The target is phosphoserine phosphatase from Anaerococcus.

Target sequence: MQKNKAAFFDIDGTLFRNSLLIEHYFLMTKDGILDKENWEKNVKPLYQKYQDRKGPYEDYLDKASLLYQKNLKGIDKKTINIYAKKVIENNQSKIYRVTKNALEYHKKMGYKIFVISGSPDFLVRDFAKIYGADHTIATKYIFDDKDKFTGKILPMWDSKNKKKSIDFLTEKYNIDLENSHAYGDTNGDFSMFEKVGNAHAINPSYELIERLYNNKKLREKTKIHVERKDVNYTFLLSDLNVDFHQF

Starting nanobody, numbered sequentially along the chain: EVQLVESGGGLVKPGGSLRLSCAASGFTFDDYEMAWFRQAPGKEREFVSAIDVNGYTEYARSVKGRFTISRDNAKNSLYLQMNSLRAEDTAVYYCAAKYLGDTDLTIDGYDYWGQGTLVTVSS

Predicted complex (target, then binder):
């Protein structure tokens, strides 16, 4: 049987122009479901530091995600899902065009479309349905028998778990990884790039580009996509001079 | 080859107890959420209970408080302790496995299934 080709996609910062988790956190806080004082004291300064270019993107995301997980504890599943639906409705057009076009092209050419995301499963599930993914894997949020969020998760944001997920999907769908593609933007996506023949970094973070640049094989094969509002630049990583911002 | 083999079914009187077992092979047991489903004659297969890799459990409302799911990762085994059995618990019970993090909440999200074991609760 001929092997299938696949395209692996992250969501946050790759297909979606922002973080689904952050949008959900913000909306629930804005509507008074989550504590506004905690947002002002602990979350807003993290965002401001990143916006002022005083800290790297992944530091902001990591810290905001931990605060979200902590502050979401005890919130009922129904409310979480109502707000997840609102986030999708309000933000589904906020996508990177280069990534959406790649996804649609791969679908047209008969590739399996896989989503592997570190974002919450209740957000990723509905977002990924818009694009017709063949299989979607995300961070599982654990609810108790009263349908309240326990504060516990089974994460999918790190390279180890993403590597395991690729291996699972490859076996299940008989995937030819050498002729397959991966799209990501942060360090957690590095293992996807190692596994596939065609690696695509979308507006990559400091941490990801540093690892790619310092890995000879990946430096030679990875395409970098930088999407502006009205133009996309595509480069081979090997053709770039990379200057890392000091903080 | 993946195999899930259920055992421990049988005939039991109302109010009695049974313990079901499922022996798993052919996959990395620790990477899968394990579940029990059941199917009564003429009815659709329905969720009973699930347990993830870290031991977090979920129960259908109809069995909560009476059934206890557990897993032994060292033995690649899944268990269902069924207490206070009722006539409506009569069904074929199936062991199922779903890859960790799979967002499909439907029965179609389960990758592997056993052949089933019959539980009959009758006077």
């Amino acid at each position: 049987m001929q092997k299938n080709k696949a395209a692996f996609f992250d969501i946050d910062g790759t297909l979606f122009r922002n973080s689904l988790l952050i949008e959900h956190y913000f909306l629930m806080t804005k509507d008074g479901i989550l504590d506004k004082e905690n947002w002002e004291k602990n979350v807003k300064p993290l965002y401001q530091k990143y916006q002022d270019r005083k800290g790297p993107y992944e530091d902001y995301l990591d810290k905001a995600s931990l605060l979200y997980q902590k502050n979401l504890k005890g919130i009922d599943k129904k409310t979480i899902n109502i707000y997840a639906k609102k986030v999708i409705e309000n933000n589904q057009s906020k996508i990177y065009r280069v990534t959406k076009n790649a996804l649609e092209y791969h679908k047209k050419m008969g590739y399996k479309i896989f989503v592997i995301s570190g974002s919450p499963d209740f957000l990723v599930r509905d977002f990924a349905k818009i694009y017709g993914a063949d299989h979607t894997i995300a961070t599982k949020y654990i609810f108790d028998d009263k349908d309240k969020f326990t504060g516990k998760i089974l994460p999918m944001w790190d390279s180890k778990n993403k590597k395991k997920s690729i291996d699972f999907l490859t076996e299940k769908y008989n995937i030819d990884l050498e002729n397959s593609h991966a799209y990501g933007d942060t360090n957690g996506d590095f293992s996807m790039f190692e596994k596939v023949g065609n690696a695509h970094a979308i507006n990559p973070s400091y941490e990801l580009i540093e690892r790619l640049y310092n890995n000879k094989k990946l430096r030679e094969k990875t395409k970098i996509h930088v999407e502006r509002k009205d133009v996309n630049y595509t480069f081979l990583l090997s053709d770039l001079n990379v200057d890392f911002h000091q903080f | 080859e993946v195999q899930l083999v259920e055992s421990g079914g049988g005939l039991v009187k109302p109010g009695g107890s049974l313990r079901l077992s499922c022996a798993a092979s052919g996959f990395t047991f620790d990477d899968y959420e394990m579940a029990w489903f059941r199917q009564a004659p003429g009815k659709e297969r329905e969720f009973v209970s699930a347990i993830d890799v870290n031991g977090y459990t979920e129960y259908a409302r109809s069995v909560k408080g009476r059934f206890t799911i557990s897993r032994d990762n060292a033995k690649n085994s899944l268990y269902l302790q069924m207490n206070s059995l009722r006539a409506e618990d009569t069904a074929v019970y199936y062991c199922a496995a779903k890859y960790l993090g799979d967002t499909d909440l439907t029965i179609d999200g389960y990758d592997y299934w056993g052949q089933g074991t019959l539980v009959t609760v009758s006077s």

All structures and binding effects described here come from computational prediction, and none has been measured in a laboratory.

## Candidate 1

How does the nanobody respond to Y32F in CDR1 with G101E and D102N in CDR3?

Prediction: Predicted affinity falls sharply, and the starting design remains the parent. In the parent, Y32 rests against target F168, G101 forms a backbone hydrogen bond with target A138, and D102 hydrogen-bonds to target H135. The candidate cannot be placed reliably, so contacts do not identify the cause.

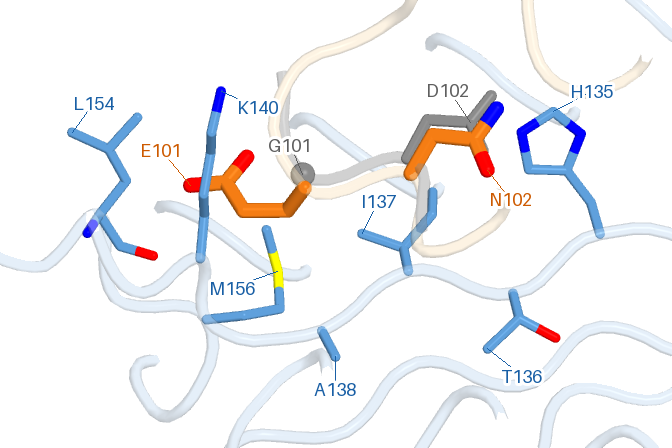
G101E and D102N near target H135 and A138, with old side chains gray, new ones orange and target residues blue. In every panel, a dashed line is a polar contact in that particular model; the text counts only contacts that most of the models share.

## Candidate 2

What does Y56V in CDR2 do?

Prediction: It comes out behind in the prediction and is dropped. Tyrosine lies against target I142 and K152, whereas the shorter valine reaches only I142. Losing the lysine contact probably explains the cost.

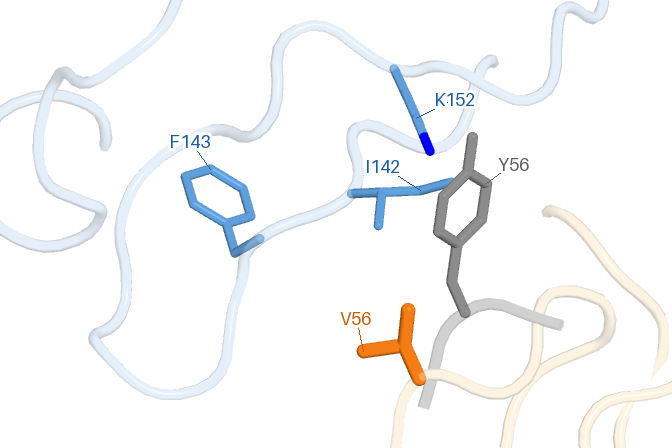
Y56V beside target I142 and K152.

## Candidate 3

What follows when Y99F removes a hydroxyl from CDR3?

Prediction: Predicted affinity rises, and this becomes the parent. Hydrogen bonds to the backbone of target K164 and S165 disappear, but the ring keeps its contacts with target I137, S165 and F168 and now also presses against K164. This site seems to reward nonpolar packing more than a hydroxyl.

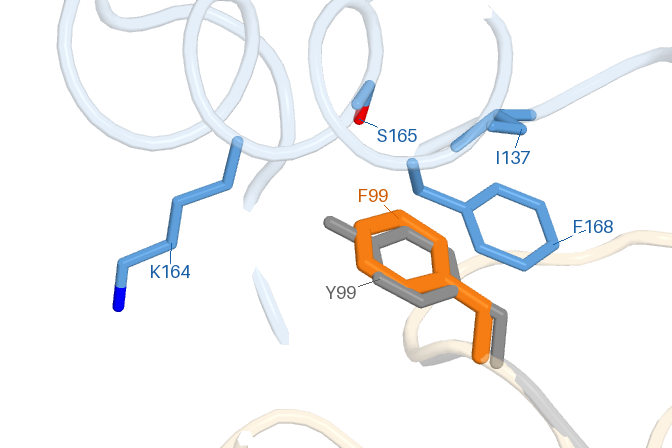
Y99F among target I137, K164, S165 and F168.

## Candidate 4

Does L100W in CDR3 alter binding?

Prediction: Predicted affinity is essentially unchanged, so the parent stays. Leucine only grazes target I137 and M156, while tryptophan spreads across L154, P155, M156 and N161. Binder T103 meanwhile loses its packing against target R125, which might offset the broader contact.

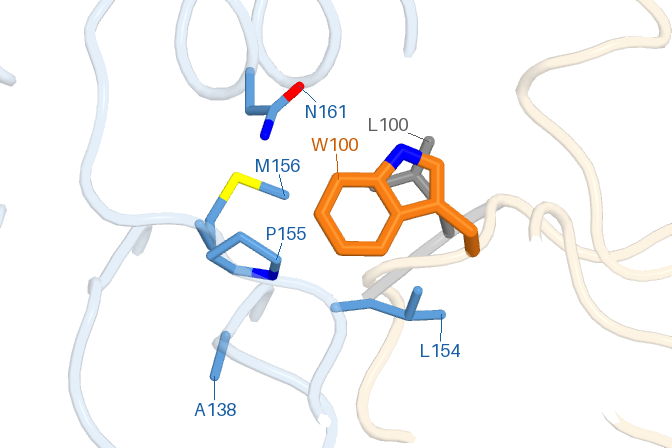
L100W near target L154, P155, M156 and N161.

## Candidate 5

How do D31Q, V53I and D111W, one in each CDR, fare together?

Prediction: The predicted effect is negative, and none is kept. Q31 still touches target K164, I53 stays against target L154, and W111 covers target F168 and K172. However, the aspartates' salt bridges to K164 and K172 are gone, a plausible cause of the decline.

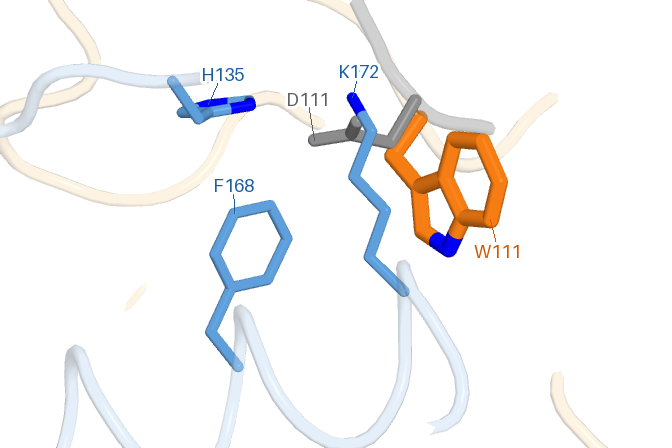
D111W beside target F168 and K172.

## Candidate 6

What about D31M alone in CDR1?

Prediction: It draws level in the prediction and is not retained. Methionine keeps contact with target K164 without the salt bridge, and binder L100 gains contact with target L154. This charge pair appears dispensable.

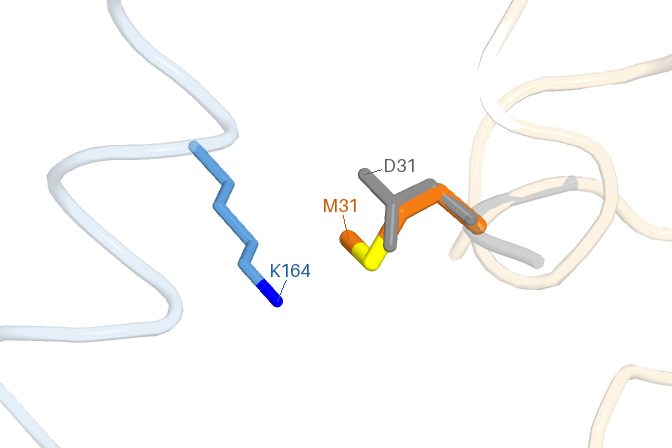
D31M next to target K164.

## Candidate 7

How does Y32F perform by itself?

Prediction: The predicted effect is neutral, and Y32 stays. Phenylalanine sits more fully against target F168, which tyrosine only brushes in this parent. That tolerance suggests the CDR3 mutations were behind candidate 1's result.

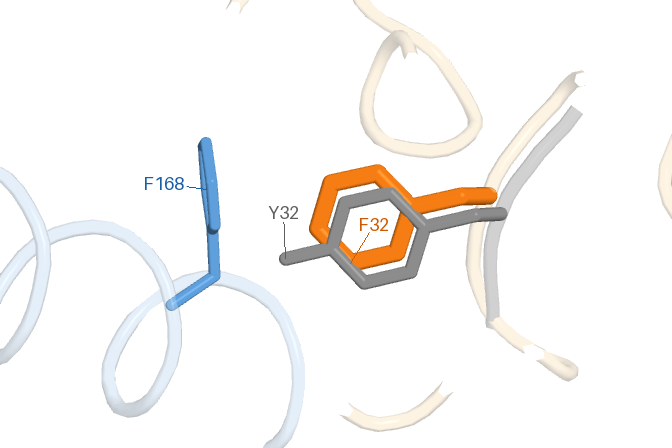
Y32F next to target F168.

## Candidate 8

What happens when D31I joins G101R and T103L in CDR3?

Prediction: The candidate is far less likely to bind, by the model, and is discarded. No dependable binding geometry emerges. In the parent, G101 and T103 pair backbone to backbone with target A138 and T136, respectively. Larger side chains may prevent such a close approach to the target strand.

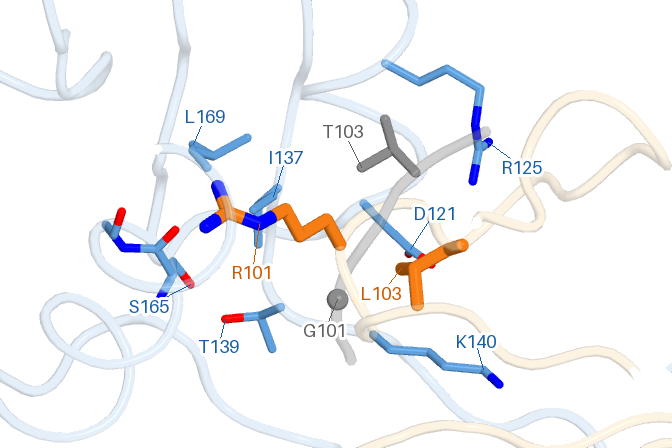
T103L and G101R, overlaid on the earlier design's pose, near target D121, R125 and I137.

## Candidate 9

Where does N54Y in CDR2, with F99V and L105P in CDR3, leave the design?

Prediction: It finishes far behind in the prediction, so the parent stands. The original residues contact target L154 (from N54), the patch around target I137 and F168 (from F99) and target R125 (from L105). The candidate's placement is uncertain. Valine may underfill the patch, or proline may distort the loop.

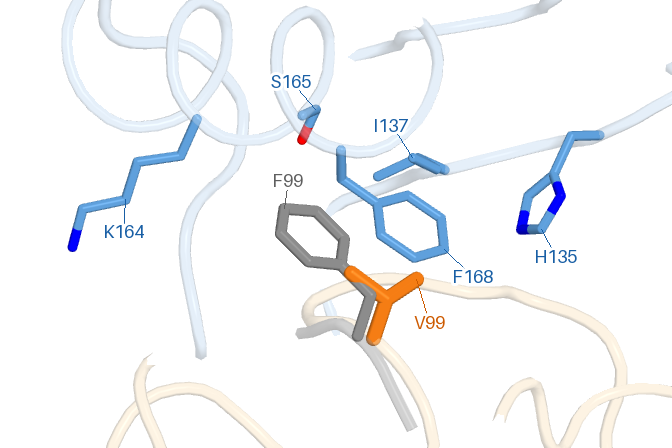
F99V near target I137, S165 and F168.

## Candidate 10

What is the effect of pairing F99I with T103L?

Prediction: The predicted effect is strongly negative, and both are dropped. The model finds no trustworthy complex. The parent's T103 nestles among target D121, R125, T136, I137 and A138, where leucine may not fit, although losing the binder's F99 ring could also contribute.

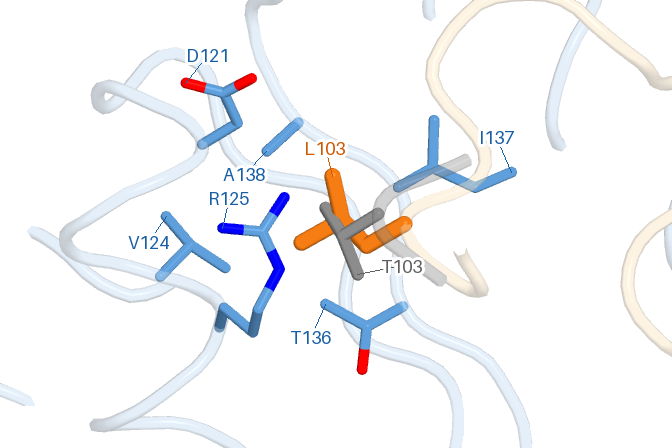
T103L among target D121, R125 and T136.

## Candidate 11

How does the combination D31Y, D52E and F99I compare?

Prediction: Predicted affinity falls, leaving the parent in place. In CDR2, E52 gains a salt bridge to target K140, while in CDR1, Y31 gives up the one to target K164. I99 retains only target F168 from the ring's contacts. Since position 31 tolerated methionine, reduced packing at 99 is a reasonable suspect.

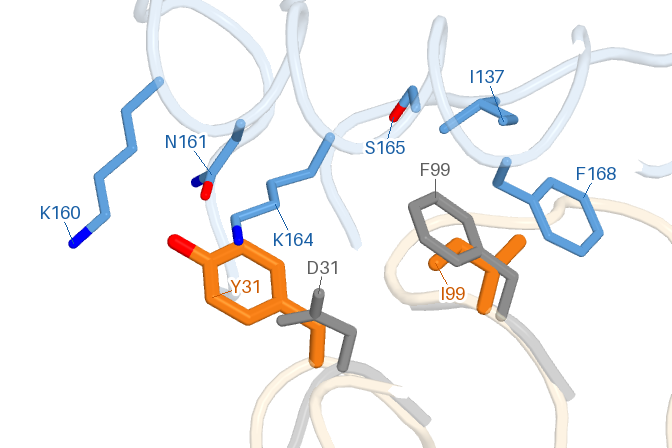
F99I and D31Y near target I137, K164 and F168.

## Candidate 12

What do D52L and Y56D do together in CDR2?

Prediction: The pair comes out ahead in the prediction and forms the new parent. Position 52 trades contact with target L154 for packing against K140 and I142. D56 replaces tyrosine's packing with a salt bridge to target K152. Leucine may take over the nonpolar role while aspartate engages the lysine that valine missed, but neither mutation is tested alone.

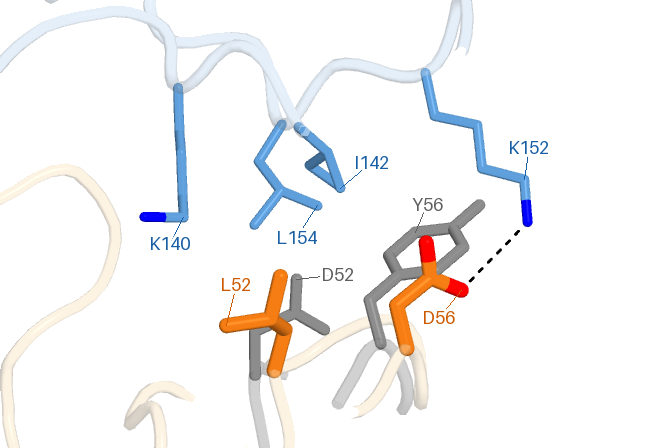
D52L and Y56D beside target K140, I142 and K152.

## Candidate 13

How does CDR3 respond to G101S with T103Y?

Prediction: Predicted affinity falls steeply, and neither is carried forward. The parent's backbone bonds to target A138 and T136 cannot be followed, because the candidate has no reliable bound arrangement. Both side chains grow, again suggesting crowding against the strand.

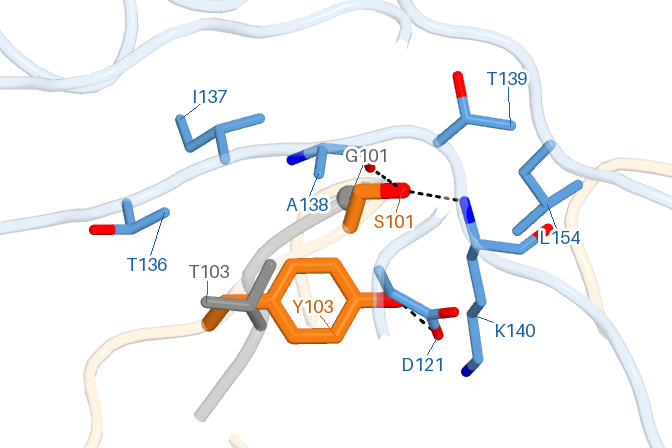
T103Y and G101S near target D121, T136 and A138.

## Candidate 14

Does L105T in CDR3 make a difference?

Prediction: By the model, it is about as likely to bind as the parent, which is kept. Leucine leans on target R125, while threonine scarcely reaches it, so that contact probably contributes little.

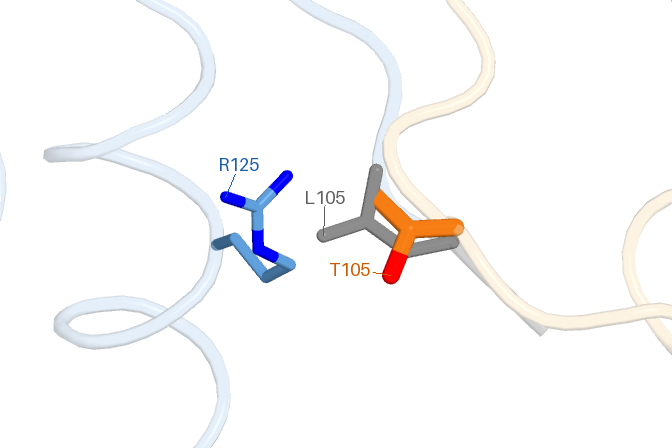
L105T next to target R125.

## Candidate 15

What results from Y32K with D56G?

Prediction: Binding becomes much less likely, by the model, and the parent remains. The mutations remove a ring that lies against target F168 and the charge that pairs with target K152. Either loss could matter, but the complex is too uncertain to say which.

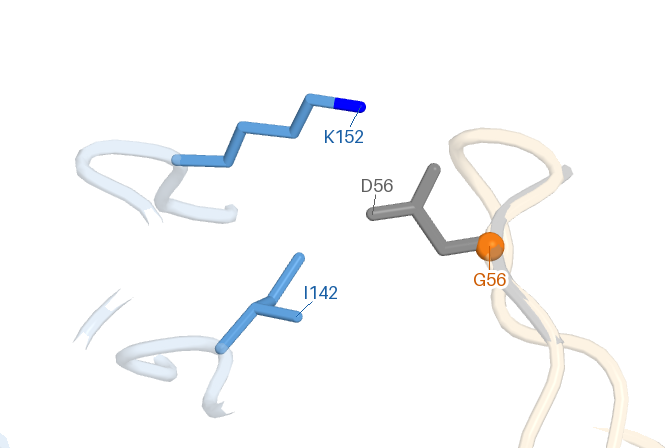
D56G, overlaid on the earlier design's pose, near target I142 and K152.

## Candidate 16

How does E58N in CDR2 fare with L100W and D102T in CDR3?

Prediction: The predicted effect is positive, and all three are kept. E58 had no consistent partner, whereas N58 hydrogen-bonds to target D145 and the backbone of F143. W100 extends leucine's contacts with target L154 and M156 to P155 and N161. T102 preserves the hydrogen bond and packing with target H135. L100W alone was neutral in an earlier parent, so replacing an acid with an amide near D145 may help, though the contributions are not separated.

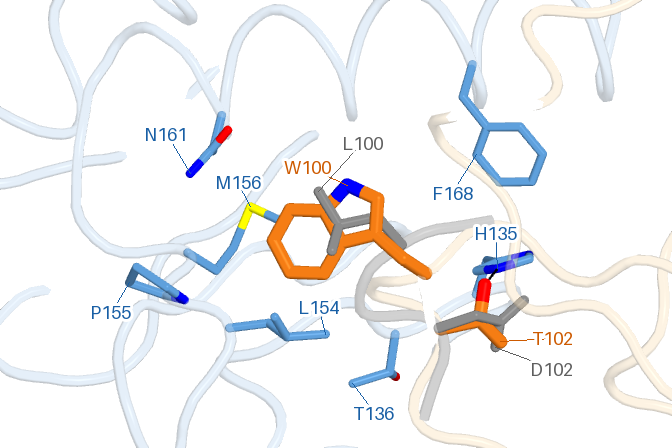
L100W and D102T near target H135, L154, M156 and N161.

## The resulting design

Candidate 16 is the overall best, far ahead of the start in the prediction. It carries D52L, Y56D, E58N, Y99F, L100W and D102T.

Final sequence: EVQLVESGGGLVKPGGSLRLSCAASGFTFDDYEMAWFRQAPGKEREFVSAILVNGDTNYARSVKGRFTISRDNAKNSLYLQMNSLRAEDTAVYYCAAKFWGTTDLTIDGYDYWGQGTLVTVSS

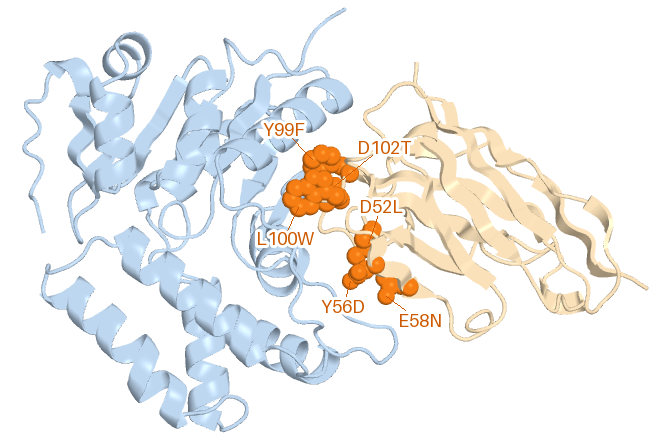
The whole final complex, with the target pale blue, the binder pale orange and side chains that differ from the start as orange spheres.

## What this target wants

The predictions favor a CDR3 that lies along the target's T136 to A138 strand, with glycine at binder position 101 and threonine at 103. They also favor phenylalanine at 99 against target I137 and F168, the only gain traced to a single mutation. Tryptophan at 100 and a small hydrogen-bonding residue at 102 are compatible with this arrangement.

In CDR2, the favored combination is nonpolar L52 against target I142, acidic D56 facing target K152, and neutral, polar N58 beside target D145. Binder positions 31 and 105 appear more forgiving, and 32 accepts tyrosine or phenylalanine.

The predictions argue against enlarging binder residues 101 or 103, or replacing the ring at 99 with a smaller branched side chain, although this evidence comes from combined mutations. They also disfavor leaving target K152 without a partner at binder position 56.